Engineer: A lone histidine sits in a loop of this site, on a transcriptional repressor from a Leptospiraceae bacterium. The target sequence is: MSKLYGKSKREIAELLRSKDIHPTAQRIEMAWCLLSRPQHLSADEIRLMLNQEYEQVSQATVYNNLKLFAKKGVVQELIVSSDRIYYDSNPNPHHHFLDLDTGKIEDIPNCALQISQMNINACIEDVSVIVKGRRKQLDLEQVHP

The starting minibinder, 63 residues with two helices joined by a loop, is: MTEEEKWAILEKKKAAIKKRHAKMLEKYAKDPTFTPEELAELKADSLQGLIGDLEGAEEEIFQ

What are the comparisons based on?

Analyst: Every structure is predicted, and every binding outcome is computed from the modelled interface rather than measured. Each mutant is compared with the working design, the best so far.

Engineer: What does E58→Y do? That glutamate, on the binder's second helix, has no lasting contact with the target.

Analyst: Predicted affinity is essentially unchanged. The tyrosine finds no steady partner either, which probably explains why. The starting sequence remains the working design.

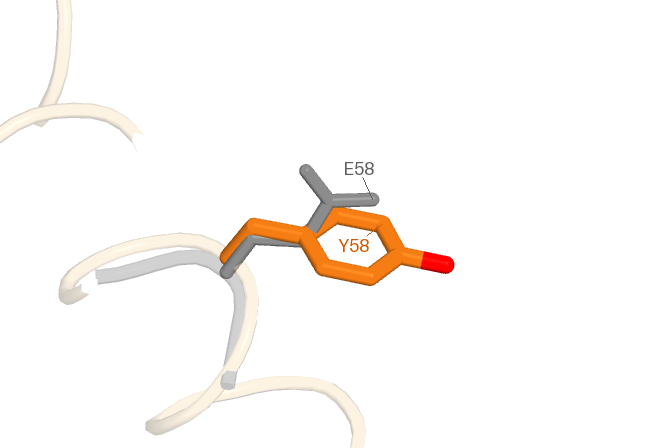
E58→Y, with the old side chain gray and the new one orange; target residues, blue in other close-ups, are too distant to draw. Here and below, any dashes link polar atoms that lie close in one sampled model; the discussion ignores those that don't recur across predictions.

Engineer: How about A16→P, K23→G, E41→R and D45→A together? Binder A16 rests on target Q56, and K23 meets target Y54 and the E53 backbone. Binder E41 grazes target R17, while D45 hydrogen-bonds to that histidine, H22.

Analyst: They are predicted to destabilize the complex severely and are dropped. No reliable bound arrangement emerges. Proline and glycine may disrupt the first helix, but no single mutation can be blamed.

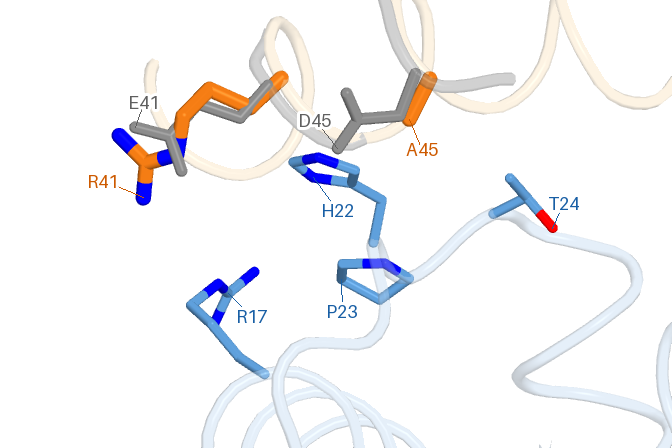
D45→A and E41→R, with target R17, H22, P23 and T24.

Engineer: On the second helix, binder E38 forms a salt bridge with target R10. What happens with E38→D?

Analyst: Predicted affinity rises, and D38 enters the working design. The shorter acid keeps the bridge, while binder R20 and M24 shift their contacts around target Q56. The contacts don't clearly explain the gain.

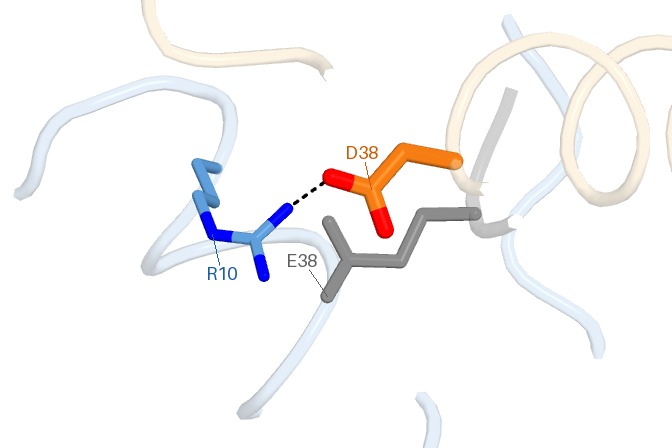
E38→D beside target R10.

Engineer: And D38→Y, replacing the aspartate that now pairs with target R10?

Analyst: This mutant is expected to be a much weaker binder, so D38 stays. Its position on the target is uncertain. Both acids could pair with arginine, so lost charge, added bulk or both are plausible causes.

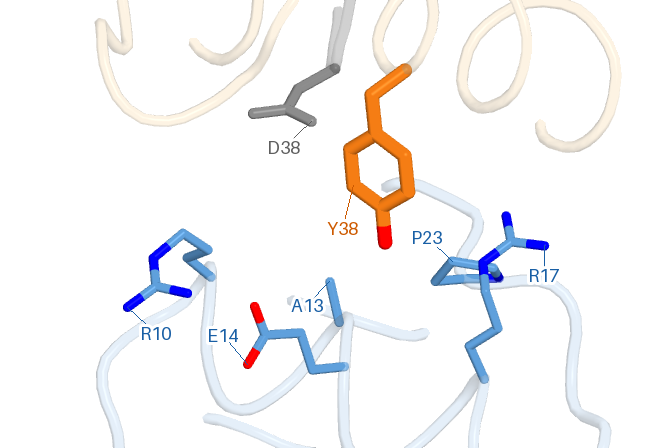
D38→Y, with target R10, A13, E14, R17 and P23.

Engineer: Take H21→S, M24→W and S46→L. On the first helix, binder H21 touches target Q26, and M24 lies against target A25, Q26, E29 and Q56. On the second, S46 touches target T24 and hydrogen-bonds to the A25 backbone.

Analyst: Predicted affinity falls steeply, and none is kept. The binder cannot be placed with confidence. Larger side chains may crowd the target helix, and leucine lacks serine's hydroxyl, but these effects aren't separated.

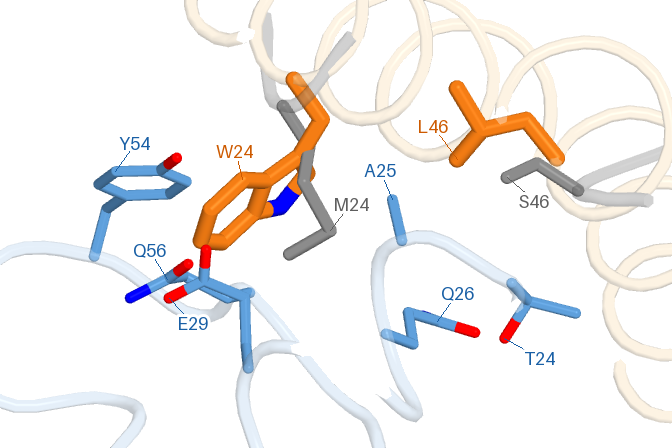
M24→W and S46→L laid onto the earlier design's pose, with target T24, A25, Q26, E29, Y54 and Q56.

Engineer: What about Y28→F? This first-helix tyrosine nestles against target K9, A25, I28 and E29, and hydrogen-bonds to E29.

Analyst: It is predicted to destabilize the complex, so Y28 stays. Phenylalanine touches the same residues but loses the hydrogen bond. The hydroxyl therefore seems to matter, and a new salt bridge from binder K19 to target E55 doesn't make up for it.

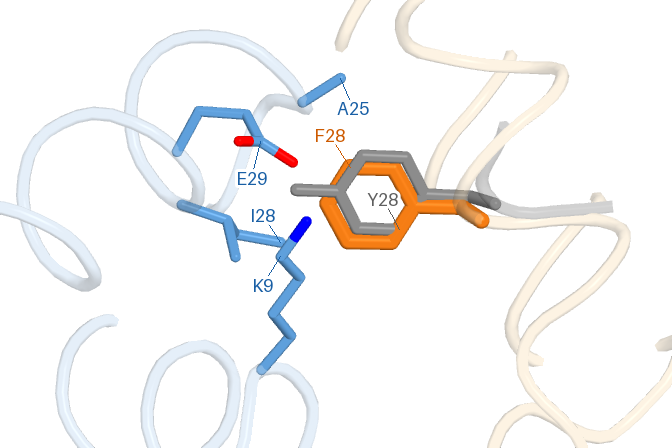
Y28→F among target K9, A25, I28 and E29.

Engineer: Binder D45, on the second helix, now bridges to target R17, hydrogen-bonds to H22 and leans on H22 and P23. How does D45→Y fare?

Analyst: A weaker binder is expected, and the working design is unchanged. Tyrosine keeps the interactions with target H22 but loses R17 and P23. Giving up the salt bridge is a likely cost.

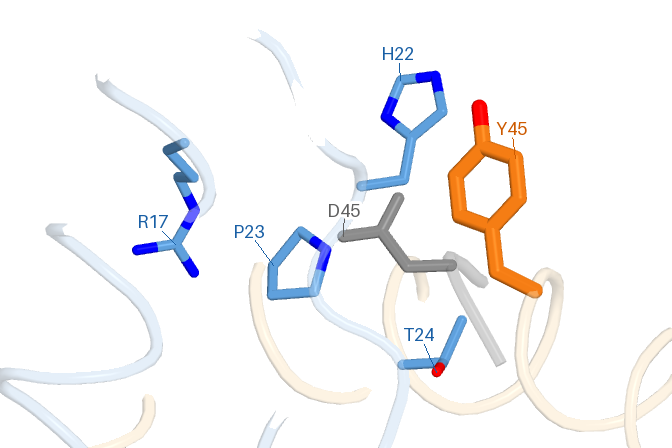
D45→Y, with target R17, H22, P23 and T24.

Engineer: And M24→L alone, where the binder's methionine spans target A25, Q26, E29 and Q56?

Analyst: Predicted affinity falls, so methionine is retained. Leucine keeps the contacts on the target helix but misses Q56 in the loop. In this setting, its shorter, branched side chain may lack the reach.

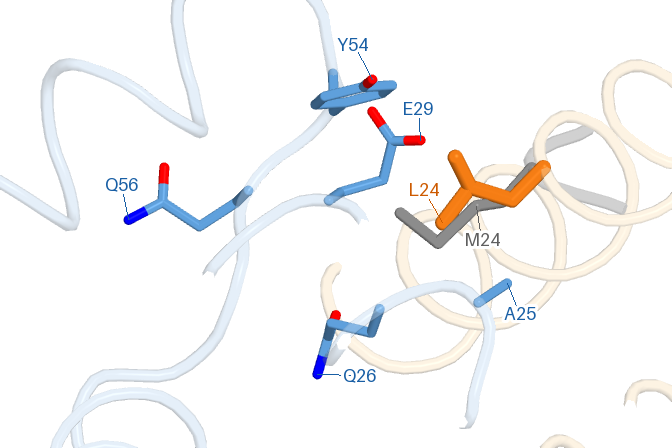
M24→L, with target A25, Q26, E29, Y54 and Q56.

Engineer: Consider R20→L, D31→R, G49→Y and D53→S. Binder R20 pairs with target E55 and touches Q56. Binder D31 and G49 only brush target K9 and T24, respectively, and D53 hydrogen-bonds to target Q26 and T61.

Analyst: The set is predicted to destabilize the complex greatly and is discarded. There is no dependable pose to inspect. Lost polar interactions or a ring in glycine's place could each contribute.

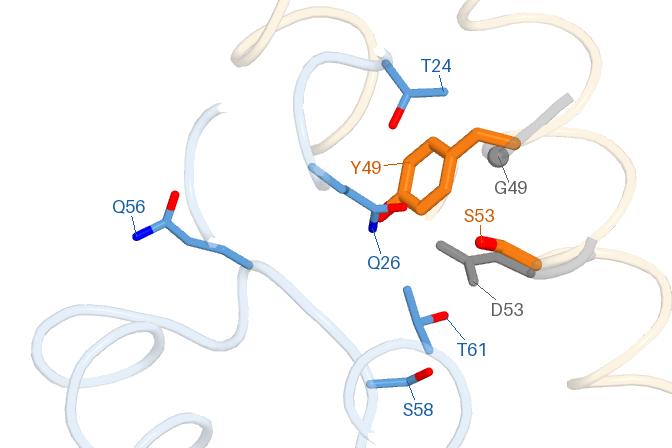
G49→Y and D53→S laid onto the earlier design's pose, with target T24, Q26, Q56, S58 and T61.

Engineer: What of K27→D, L42→I and G56→I? Binder K27, on the first helix, bridges to target E29 but sits near the positive target K9. On the second helix, L42 touches target A25, and G56 has no steady partner.

Analyst: Together they are predicted to stabilize the complex, and all join the working design. Binder D27 hydrogen-bonds to target Y54, I42 reaches target I28 as well as A25, and I56 skims target A60, T61 and N64. Less charge repulsion and fuller hydrophobic packing may both help, though the credit can't be divided.

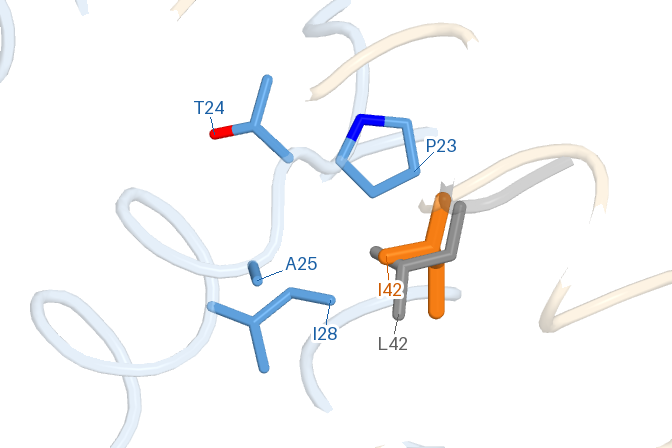
L42→I, with target P23, T24, A25 and I28.

Engineer: In the binder's loop, F34 lies against target K9 and R10. What follows from F34→L?

Analyst: Predicted affinity falls sharply, so F34 stays. Leucine keeps target R10 but loses K9, and binder R20 shifts from target Q26 toward E55. A broad, flat ring probably covers the long lysine and arginine side chains better.

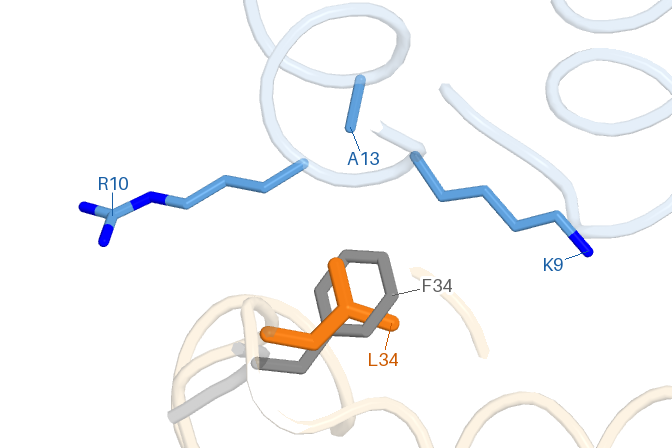
F34→L, with target K9, R10 and A13.

Engineer: What does D45→Y do in the current working design? Here the aspartate hydrogen-bonds to target H22 and touches H22, P23 and T24.

Analyst: This time a stronger binder is expected, and Y45 is carried forward. The ring rests on target H22 and P23, without the hydrogen bond. Unlike before, the aspartate has no bridge to target R17 to surrender, and tyrosine keeps the proline contact. That may be why the same mutation has the opposite effect.

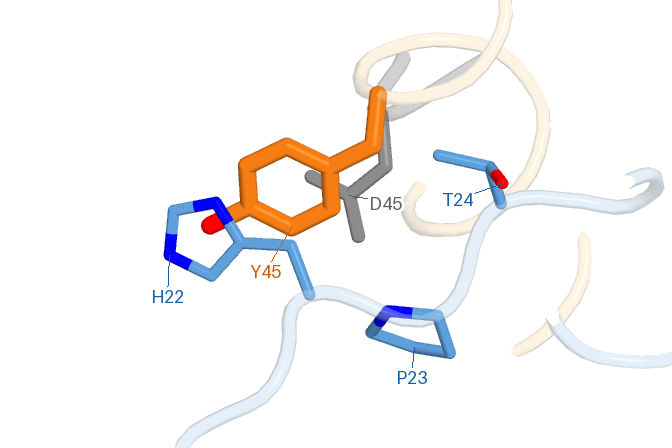
D45→Y, with target H22, P23 and T24.

Engineer: And Y28→W? The binder's tyrosine currently contacts target A25, I28 and E29, with its hydrogen bond to E29.

Analyst: Tryptophan is predicted to destabilize the complex badly and isn't kept. It touches target K9, A25 and I28 but loses E29 altogether. Both replacements for this tyrosine lose that hydrogen bond, suggesting it is important, and the larger ring may also fit poorly.

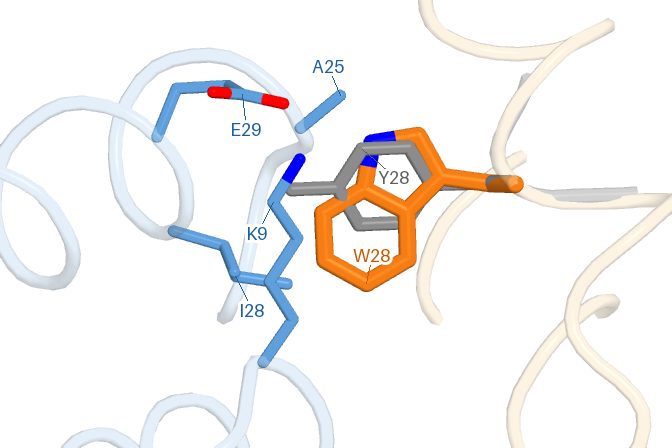
Y28→W among target K9, A25, I28 and E29.

Engineer: Binder R20, on the first helix, hydrogen-bonds to target Q26 and the backbone of E55 and Q56, and touches Y54 and V57. What about R20→F?

Analyst: Predicted affinity holds about level, and the working design keeps arginine. Phenylalanine lies against target Q26, E29, Q56 and V57, while neighbouring contacts rearrange. New packing may offset the lost hydrogen bonds.

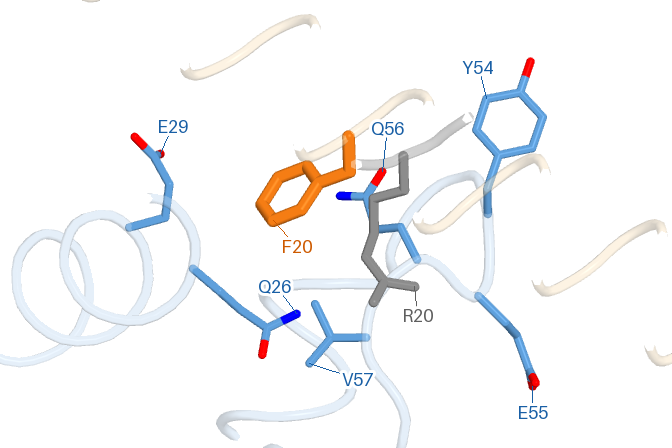
R20→F, with target Q26, E29, Y54, E55, Q56 and V57.

Engineer: How do K19→R, M24→L, T33→E and G49→E fare together? Binder K19 and G49 have no lasting contacts, M24 touches target A25, Q26 and Y54, and T33, in the loop, grazes target R10.

Analyst: Predicted affinity rises, and all enter the working design. Binder R19 bridges to target E55, while E33 bridges to target R10 and hydrogen-bonds to S8. Binder E49 hydrogen-bonds to target T24, Q26 and N65, and L24 sits against target Q26, E29 and Y54. The added polar interactions plausibly drive the gain. Leucine alone lowered predicted affinity earlier, so it may simply be carried along.

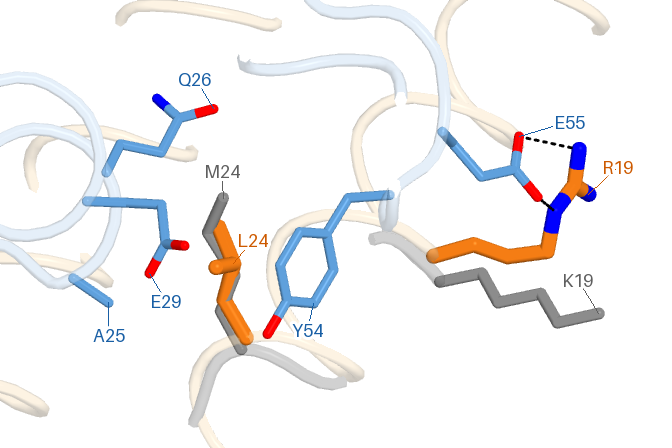
M24→L and K19→R, with target A25, Q26, E29, Y54 and E55.

Engineer: Then L24→M, D38→E and E49→S? Binder L24 and E49 have the contacts you just described, and D38 now pairs with target R17.

Analyst: That mutant is expected to be a weaker binder and is set aside. Methionine adds target A25 and Q56. Binder E38 pairs with target R10, while E33 loses its own bridge there. Serine keeps a hydrogen bond only to target Q26. The thinner network, or competition for R10, could be responsible.

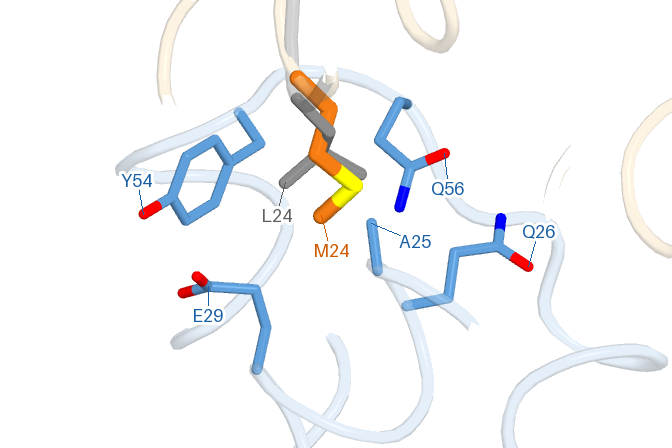
L24→M, with target A25, Q26, E29, Y54 and Q56.

Engineer: What about D27→E, F34→Q, E49→Y and E60→D? Binder D27 hydrogen-bonds to target Y54, F34 covers target K9 and R10, E49 links target T24, Q26 and N65, and E60 brushes target A60.

Analyst: Predicted affinity falls a long way, and none is adopted. No trustworthy pose results. Losing the loop's ring and the glutamate's hydrogen bonds would fit earlier results, but the cause isn't isolated.

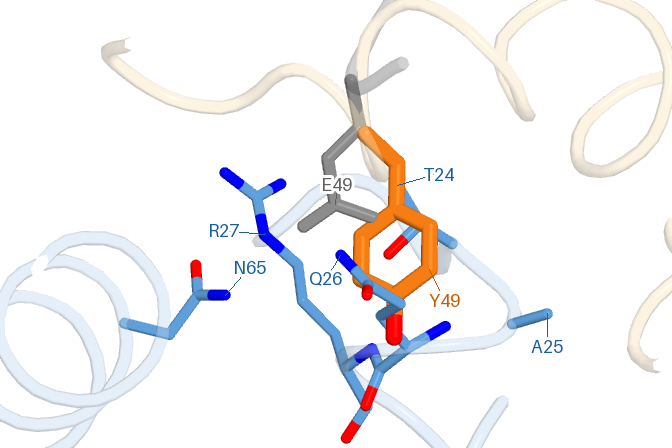
E49→Y laid onto the earlier design's pose, with target T24, A25, Q26, R27 and N65.

Engineer: Which design is best overall?

Analyst: The one carrying K19→R, M24→L, K27→D, T33→E, E38→D, L42→I, D45→Y, G49→E and G56→I. It is expected to be a far stronger binder than the start, and its interface is predicted with confidence. Its sequence is: MTEEEKWAILEKKKAAIKRRHAKLLEDYAKDPEFTPEDLAEIKAYSLQELIGDLEIAEEEIFQ

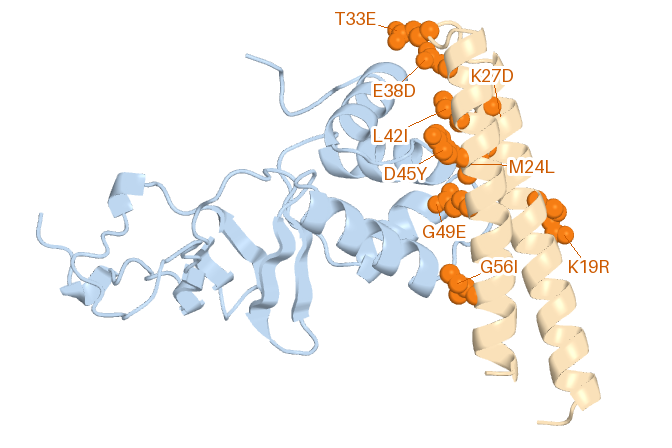
The final complex, with the target pale blue, the binder pale orange and side chains that differ from the start as orange spheres.

Engineer: So what does this target want from a binder?

Analyst: Single mutations give the clearest evidence. The predictions favor tyrosine at binder position 28, hydrogen-bonding to target E29, phenylalanine at 34 against target K9 and R10, and aspartate at 38 near target R10 and R17. Tyrosine at 45 suits target H22 and P23, though only in the setting where it displaces no salt bridge.

Grouped mutations support, less directly, binder R19 facing target E55, D27 facing target Y54, E33 facing target R10, I42 against target A25 and I28, and E49 among target T24, Q26 and N65. Binder S46 and D53 supply further hydrogen bonds but are never changed alone. Position 20 accepts arginine or phenylalanine.

The predictions disfavor phenylalanine or tryptophan at binder position 28, leucine at 34 and tyrosine at 38. Combinations that put proline and glycine in the first helix, bulk at 24 and 46, or tyrosine at 49 also fare poorly, though the blame there is uncertain.